# Edits to a minibinder against a sulfotransferase domain-containing protein

The target was a sulfotransferase domain-containing protein from Candidatus Marinimicrobia.

Target sequence: MKYRNKSVVIDAIQINRGNIAKVCEFLGIPDMDKSWRTMNPLKIDIETLEGTVIASELDWIIRGVEGEYYTSKPDIFEQTYKKED

Starting binder sequence: GLSPRAVRLYEAALDRFARELRAAGGDVPSRRVRRALYGMKRDFRRRLPPSESYELWKRLVAVYREARRQ

All structures and binding effects described here were predicted by computation, not measured.

Variant 1. Arg35Val and Arg45Gln altered the binder's second helix. Arg35 had formed a salt bridge with target Glu66. Arg45 had hydrogen-bonded to the target's Glu25 backbone and rested on its Gly28, close to its positively charged Arg63. Per the model, binding moved upward relative to the starting design, and this variant became the baseline, the design on which further edits were made. Val35 still lay against target Glu66, and Gln45 against target Gly28. Neutral glutamine probably relieved repulsion from target Arg63, although neither edit was tested alone.

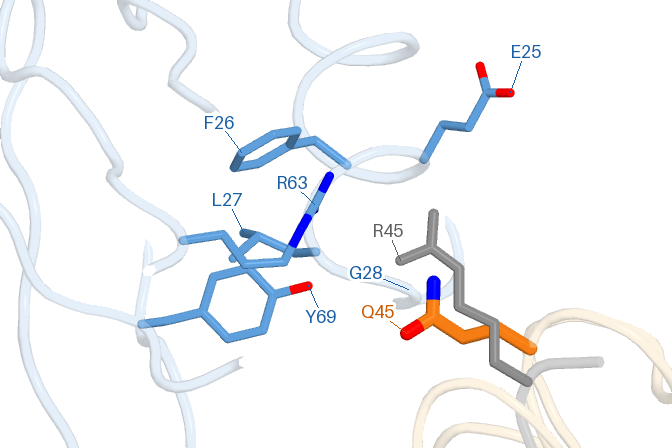
Arg45Gln is shown with the old side chain in gray, the new one in orange and target residues, including Glu25, Gly28 and Arg63, in blue. The close-ups each come from a single predicted structure, whose polar contacts are dashed; the text counts only contacts that most of the models share.

Variant 2. Tyr38Trp and Arg47Ala were also in the second helix. Tyr38 had lain against target Leu49, Glu66, Gly67 and Glu68, while Arg47 had no lasting contact. Relative to the baseline, the edits made a much better predicted binder, and both were carried forward. Trp38 covered target Leu49, Gly67 and Glu68 and reached target Thr48 and Tyr69, though binder Arg34 lost its salt bridge to target Glu66. The larger indole ring plausibly filled this surface more completely, but an indirect contribution from helix-favoring Ala47 could not be excluded.

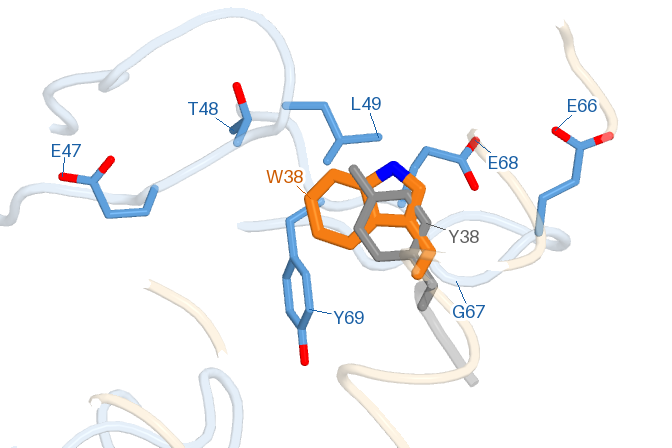
Tyr38Trp is shown with target Thr48, Leu49 and Glu66 through Tyr69.

Variant 3. Arg34Leu replaced a second-helix residue that leaned on target Leu49, and Tyr54Phe a third-helix residue that touched target Ile29, Pro30 and Glu47. The predicted effect on binding was strongly detrimental, and the baseline was kept. The binder could not be placed reliably on the target. Both edits removed polar groups, but no contacts were available to explain the loss.

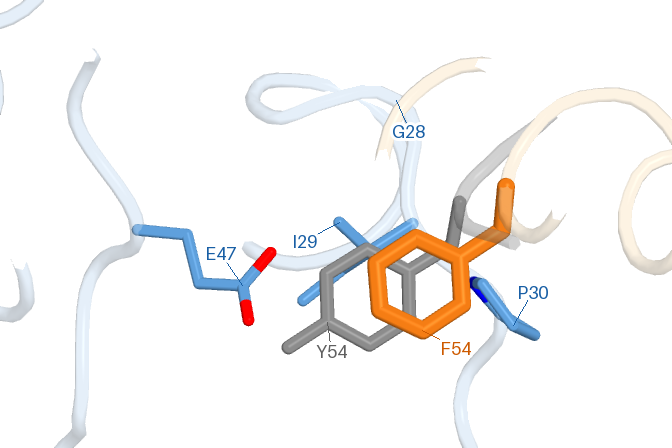
Tyr54Phe is shown with target Ile29, Pro30 and Glu47.

Variant 4. Trp57Arg and Tyr64Asp changed third-helix residues that both rested on target Leu49, with Trp57 also hydrogen-bonding to the backbone of target Glu47. Modelled binding fell far below the baseline, and the edits were dropped. No dependable bound structure emerged. Charged side chains were probably poor substitutes for aromatic rings around a hydrophobic leucine.

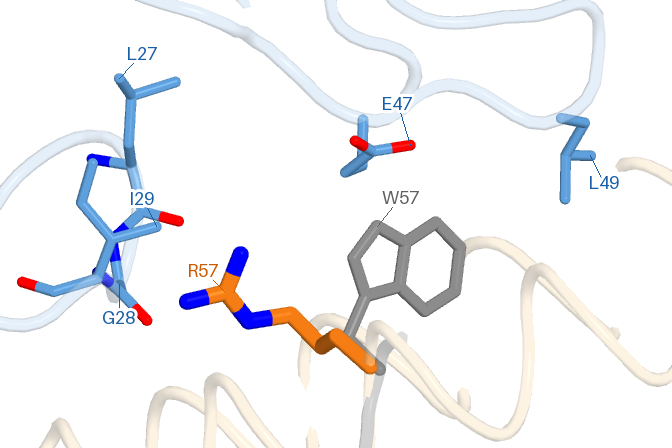
Trp57Arg is laid onto the earlier design's pose, near target Glu47 and Leu49.

Variant 5. Ser51Leu and Ser53Leu enlarged residues early in the third helix that had only grazed target Pro30 and Gly28, respectively. The edits made a much poorer predicted binder than the baseline and were not retained. The leucines settled against those same residues, and binder Tyr64 gained a hydrogen bond to target Glu50. However, binder Gln45 left target Gly28, and binder Tyr54 and Trp57 lost their contacts with target Glu47. The added bulk may have pushed neighboring side chains out of position.

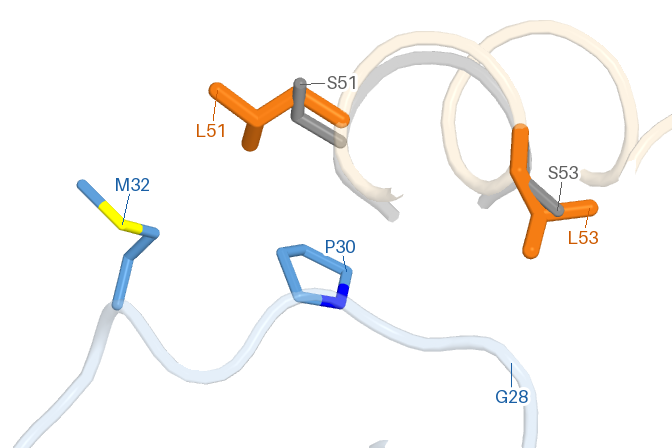
Ser51Leu and Ser53Leu are shown with target Gly28, Pro30 and Met32.

Variant 6. Arg34Gln and Leu37Met changed second-helix residues that both touched target Leu49. The computed effect on binding was about neutral, and the baseline stayed unchanged. Gln34 and Met37 each preserved the contact, suggesting that flexible side chains with enough hydrocarbon could serve here and that the charge at position 34 was dispensable.

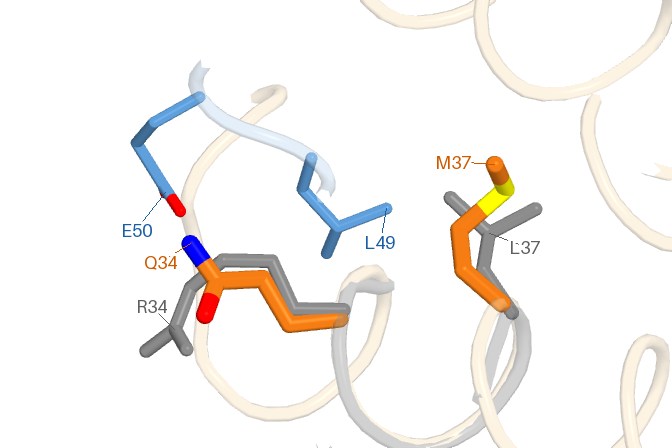
Arg34Gln and Leu37Met are shown with target Leu49 and Glu50.

Variant 7. Arg31Tyr, in the second helix, was paired with Arg65Ser, in the third. Arg31 had formed a salt bridge with target Glu66. Arg65 had formed one with the target's Glu47, hydrogen-bonded to its Thr48 backbone and touched its Gly51. Per the model, binding moved sharply downward, and the baseline was retained. Tyr31 rested on target Glu66, but Ser65 made no lasting contact. Lost charge pairing and reach probably outweighed a restored salt bridge between binder Arg34 and target Glu66.

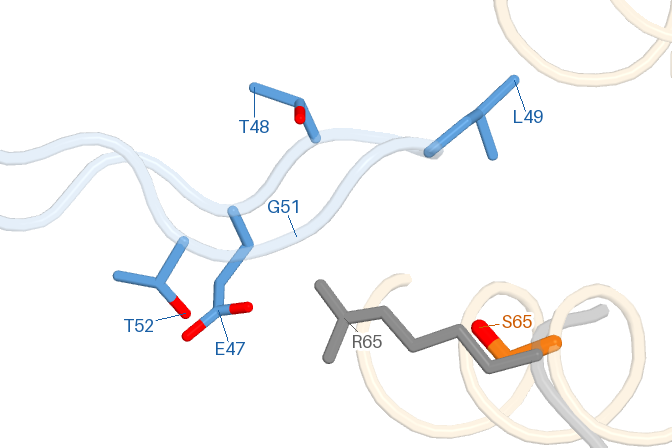
Arg65Ser is shown with target Glu47, Thr48 and Gly51.

Variant 8. Gln45His was combined with Tyr54Gln. In the baseline, Gln45 lay on the target's Gly28 and hydrogen-bonded to its Tyr69 and its Glu25 and Phe26 backbone, while Tyr54 touched target Ile29, Pro30 and Glu47. The pair made a far poorer predicted binder and was discarded. His45 kept only target Gly28, and Gln54 only target Pro30. The histidine ring may have been unable to reproduce glutamine's hydrogen-bond geometry, though the share due to each edit was unresolved.

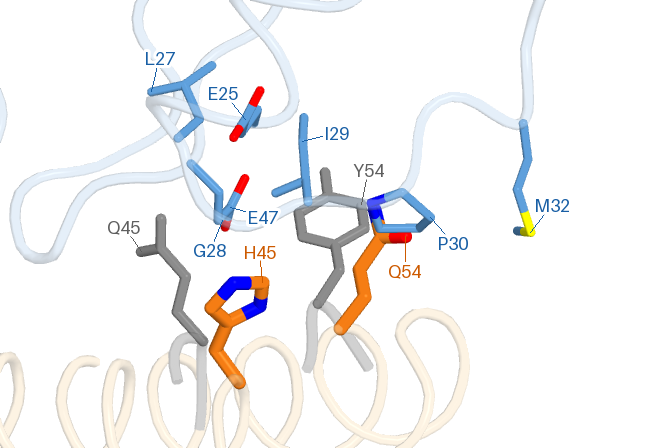
Gln45His and Tyr54Gln are shown with target Glu25, Gly28, Ile29, Pro30 and Glu47.

Variant 9. Leu37Phe and Tyr64Leu altered residues that met target Leu49 from the second and third helices. Their effect on modelled binding was highly unfavorable, and the baseline stood. The model found no trustworthy arrangement of the complex. Since both new residues were hydrophobic, the fit around target Leu49 may have depended on shape as well as nonpolar character.

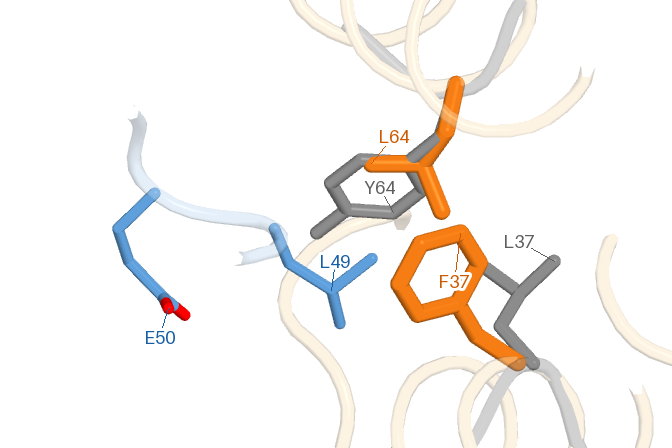
Tyr64Leu and Leu37Phe are shown with target Leu49 and Glu50.

Variant 10. Arg34Ile and Arg42Trp lay in the second helix, where Arg34 had touched target Leu49 and Arg42 had sat near the like charge of target Arg63. Computed binding dropped steeply from the baseline, and neither edit was kept. Ile34 still met target Leu49, Trp42 lay against target Arg63, and binder Trp57 replaced binder Tyr54 in packing against target Glu47. These contacts did not explain the loss, but removing a like-charge pairing was evidently no guarantee of a gain.

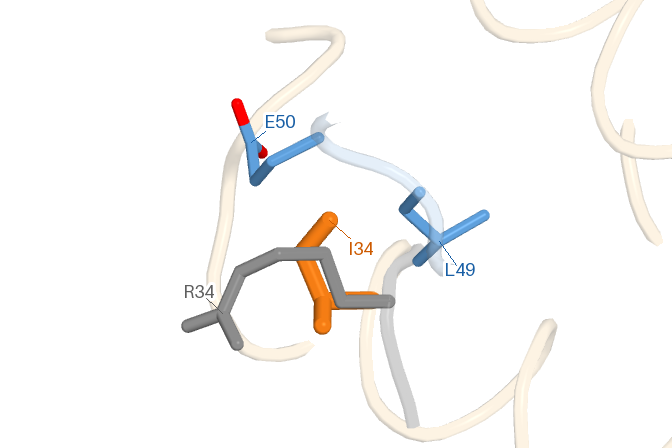
Arg34Ile is shown with target Leu49 and Glu50.

Variant 11. Trp57Tyr and Tyr64Leu replaced the third-helix aromatics on target Leu49, of which Trp57 also hydrogen-bonded to the target's Glu47 backbone. Relative to the baseline, they made a much weaker predicted binder and were set aside. The binding geometry was left uncertain. Smaller side chains may have covered the leucine less well, and tyrosine could not be expected to place a hydrogen-bond donor where the indole had.

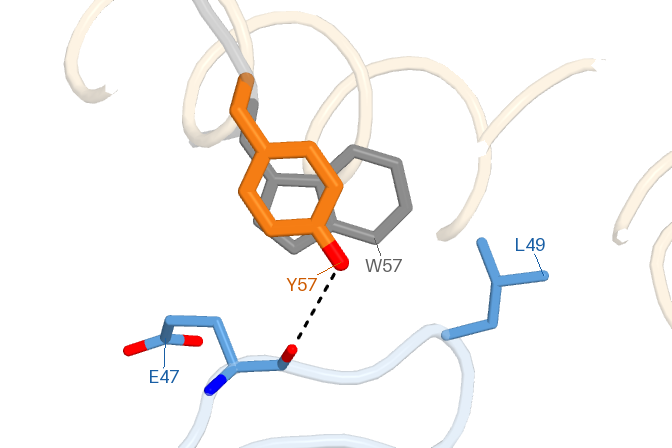
Trp57Tyr is shown with target Glu47 and Leu49.

Variant 12. Lys41Gln, in the second helix, accompanied Tyr54Ser. Lys41 had hydrogen-bonded to the target's Leu27 backbone and leaned on its Tyr69, and Tyr54 had touched target Ile29, Pro30 and Glu47. The predicted effect on binding was favorable, and this variant became the baseline. Gln41 kept only target Tyr69, and Ser54 only target Ile29. Elsewhere in the binder, Gln45 hydrogen-bonded to the backbone of target Leu27 instead of Glu25, Val61 gained target Thr48, and Trp38 exchanged target Thr48 and Tyr69 for Glu66. Because the edited residues themselves lost contacts, the benefit may have come from a resettling of the wider interface.

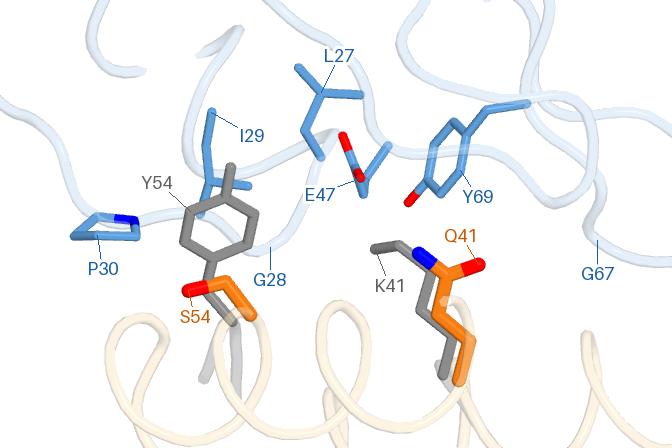
Tyr54Ser and Lys41Gln are shown with target Leu27, Ile29, Pro30, Glu47 and Tyr69.

Variant 13. Trp38Asn and Trp57His replaced both binder tryptophans. Trp38 had covered target Leu49 and Glu66 through Glu68, while Trp57 had engaged the target's Leu49 and Glu47 backbone. Per the model, binding moved far downward, leaving the baseline in place. No reliable complex was obtained. The smaller, more polar residues probably could not supply the broad packing surfaces of the indoles.

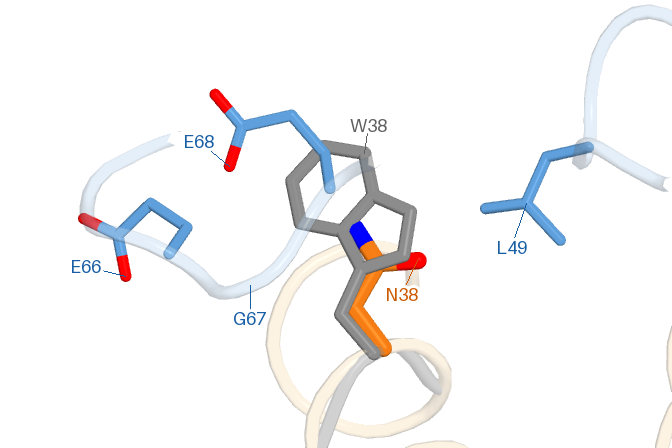
Trp38Asn is laid onto the earlier design's pose, near target Leu49 and Glu66 through Glu68.

Variant 14. Arg42Asp and Arg65Ser changed residues that, in this baseline, hydrogen-bonded to the target backbone, the former at Gly67 and the latter at Leu49 and Glu50. The edits made a far poorer predicted binder and were not adopted. The binder's position could not be established with confidence. Likely causes were the removal of these donors and the addition of negative charge near target Glu66 and Glu68.

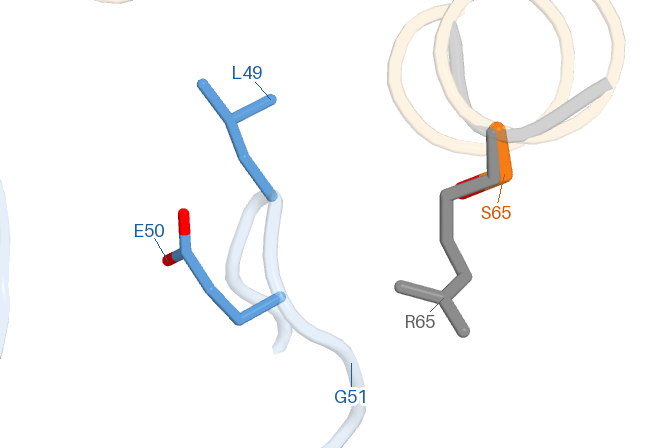
Arg65Ser is laid onto the earlier design's pose, near target Leu49, Glu50 and Gly51.

Variant 15. Trp38Arg was paired with Arg42Lys. Trp38 had spanned target Leu49 and Glu66 through Glu68, and Arg42 had lain against target Gly67 and hydrogen-bonded to its backbone. The effect on computed binding was strongly detrimental, and the baseline was kept. Arg38 touched target Leu49 and Glu68 and formed salt bridges with target Glu50 and Glu66, but Lys42 scarcely reached target Gly67. Binder Gln41 and Gln45 both lost target Tyr69. The new charge pairs apparently could not make up for the lost aromatic packing and hydrogen bonds.

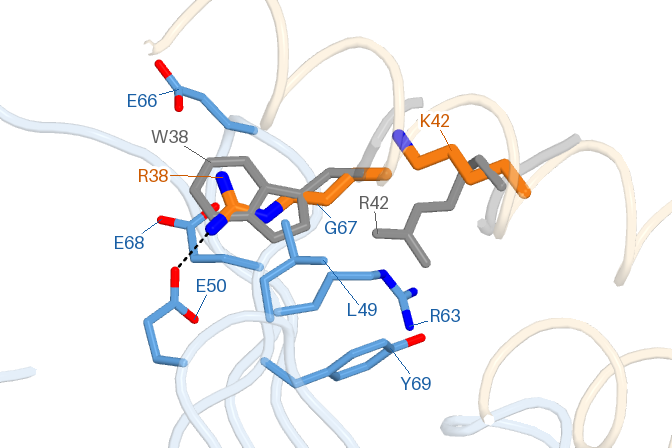
Trp38Arg and Arg42Lys are shown with target Leu49, Glu50 and Glu66 through Tyr69.

Variant 16. Val35Ile and Gln45Gly altered the second helix. Val35 had touched target Glu66, while Gln45 had rested on the target's Gly28 and hydrogen-bonded to its Tyr69 and its Leu27 backbone. Modelled binding fell sharply relative to the baseline, and the edits were dropped. No bound arrangement was convincing. Glycine lacked the amide for those bonds and may have loosened the helix, although the isoleucine could also have contributed.

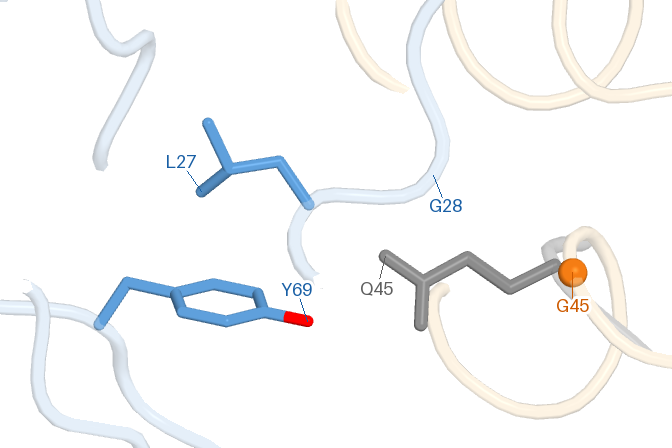
Gln45Gly is shown with target Leu27, Gly28 and Tyr69.

Variant 17. Pro29Ser changed a binder loop residue with no persistent target contact, and Arg42Pro replaced the residue that hydrogen-bonded to the backbone of target Gly67. Together they made a much poorer predicted binder than the baseline and were not kept. The model did not settle on a credible complex. Proline could not donate that hydrogen bond and probably distorted the second helix, while the role of the loop edit remained unknown.

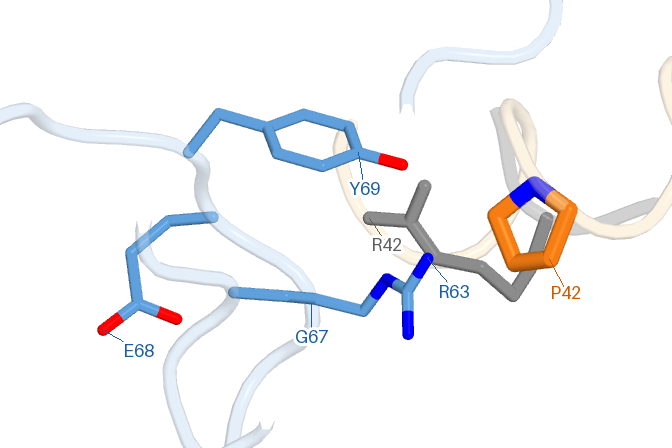
Arg42Pro is shown with target Arg63, Gly67, Glu68 and Tyr69.

The best design overall was variant 12, which carried Arg35Val, Tyr38Trp, Lys41Gln, Arg45Gln, Arg47Ala and Tyr54Ser. It was predicted to bind far better than the starting design, and its interface was modelled with confidence.

Final binder sequence: GLSPRAVRLYEAALDRFARELRAAGGDVPSRRVRVALWGMQRDFQRALPPSESSELWKRLVAVYREARRQ

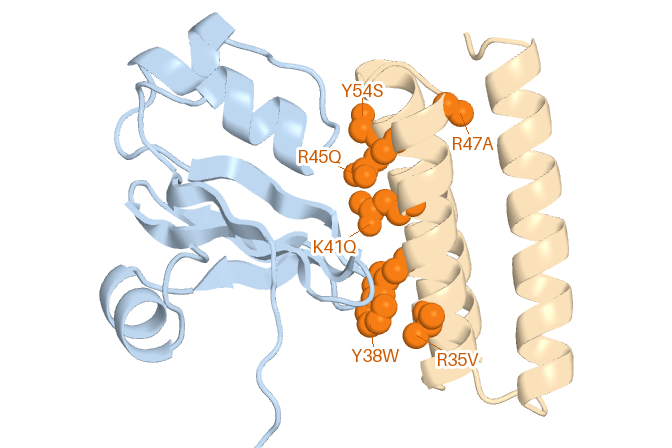
The whole final complex is shown with the target in pale blue, the binder in pale orange and the side chains that differ from the start as orange spheres.

The predictions favored a binder that surrounded target Leu49 with closely fitting side chains: tryptophan at binder positions 38 and 57 and tyrosine at 64, supported by arginine or glutamine at 34 and leucine or methionine at 37. Around this center they favored long polar residues, with binder Arg31 pairing with target Glu66, binder Arg42 and Arg65 hydrogen-bonding to the target backbone, and neutral binder Gln45 linking target Leu27 and Tyr69. Valine at 35, glutamine at 41 and serine at 54 sufficed for the neighboring contacts.

Because every variant combined two edits, these preferences for single positions remained inferences. The predictions disfavored variants that shrank or charged the aromatics around target Leu49, replaced the arginines at binder positions 31, 42 or 65, added bulk at 51 and 53, or put glycine or proline into the contacting face of the second helix.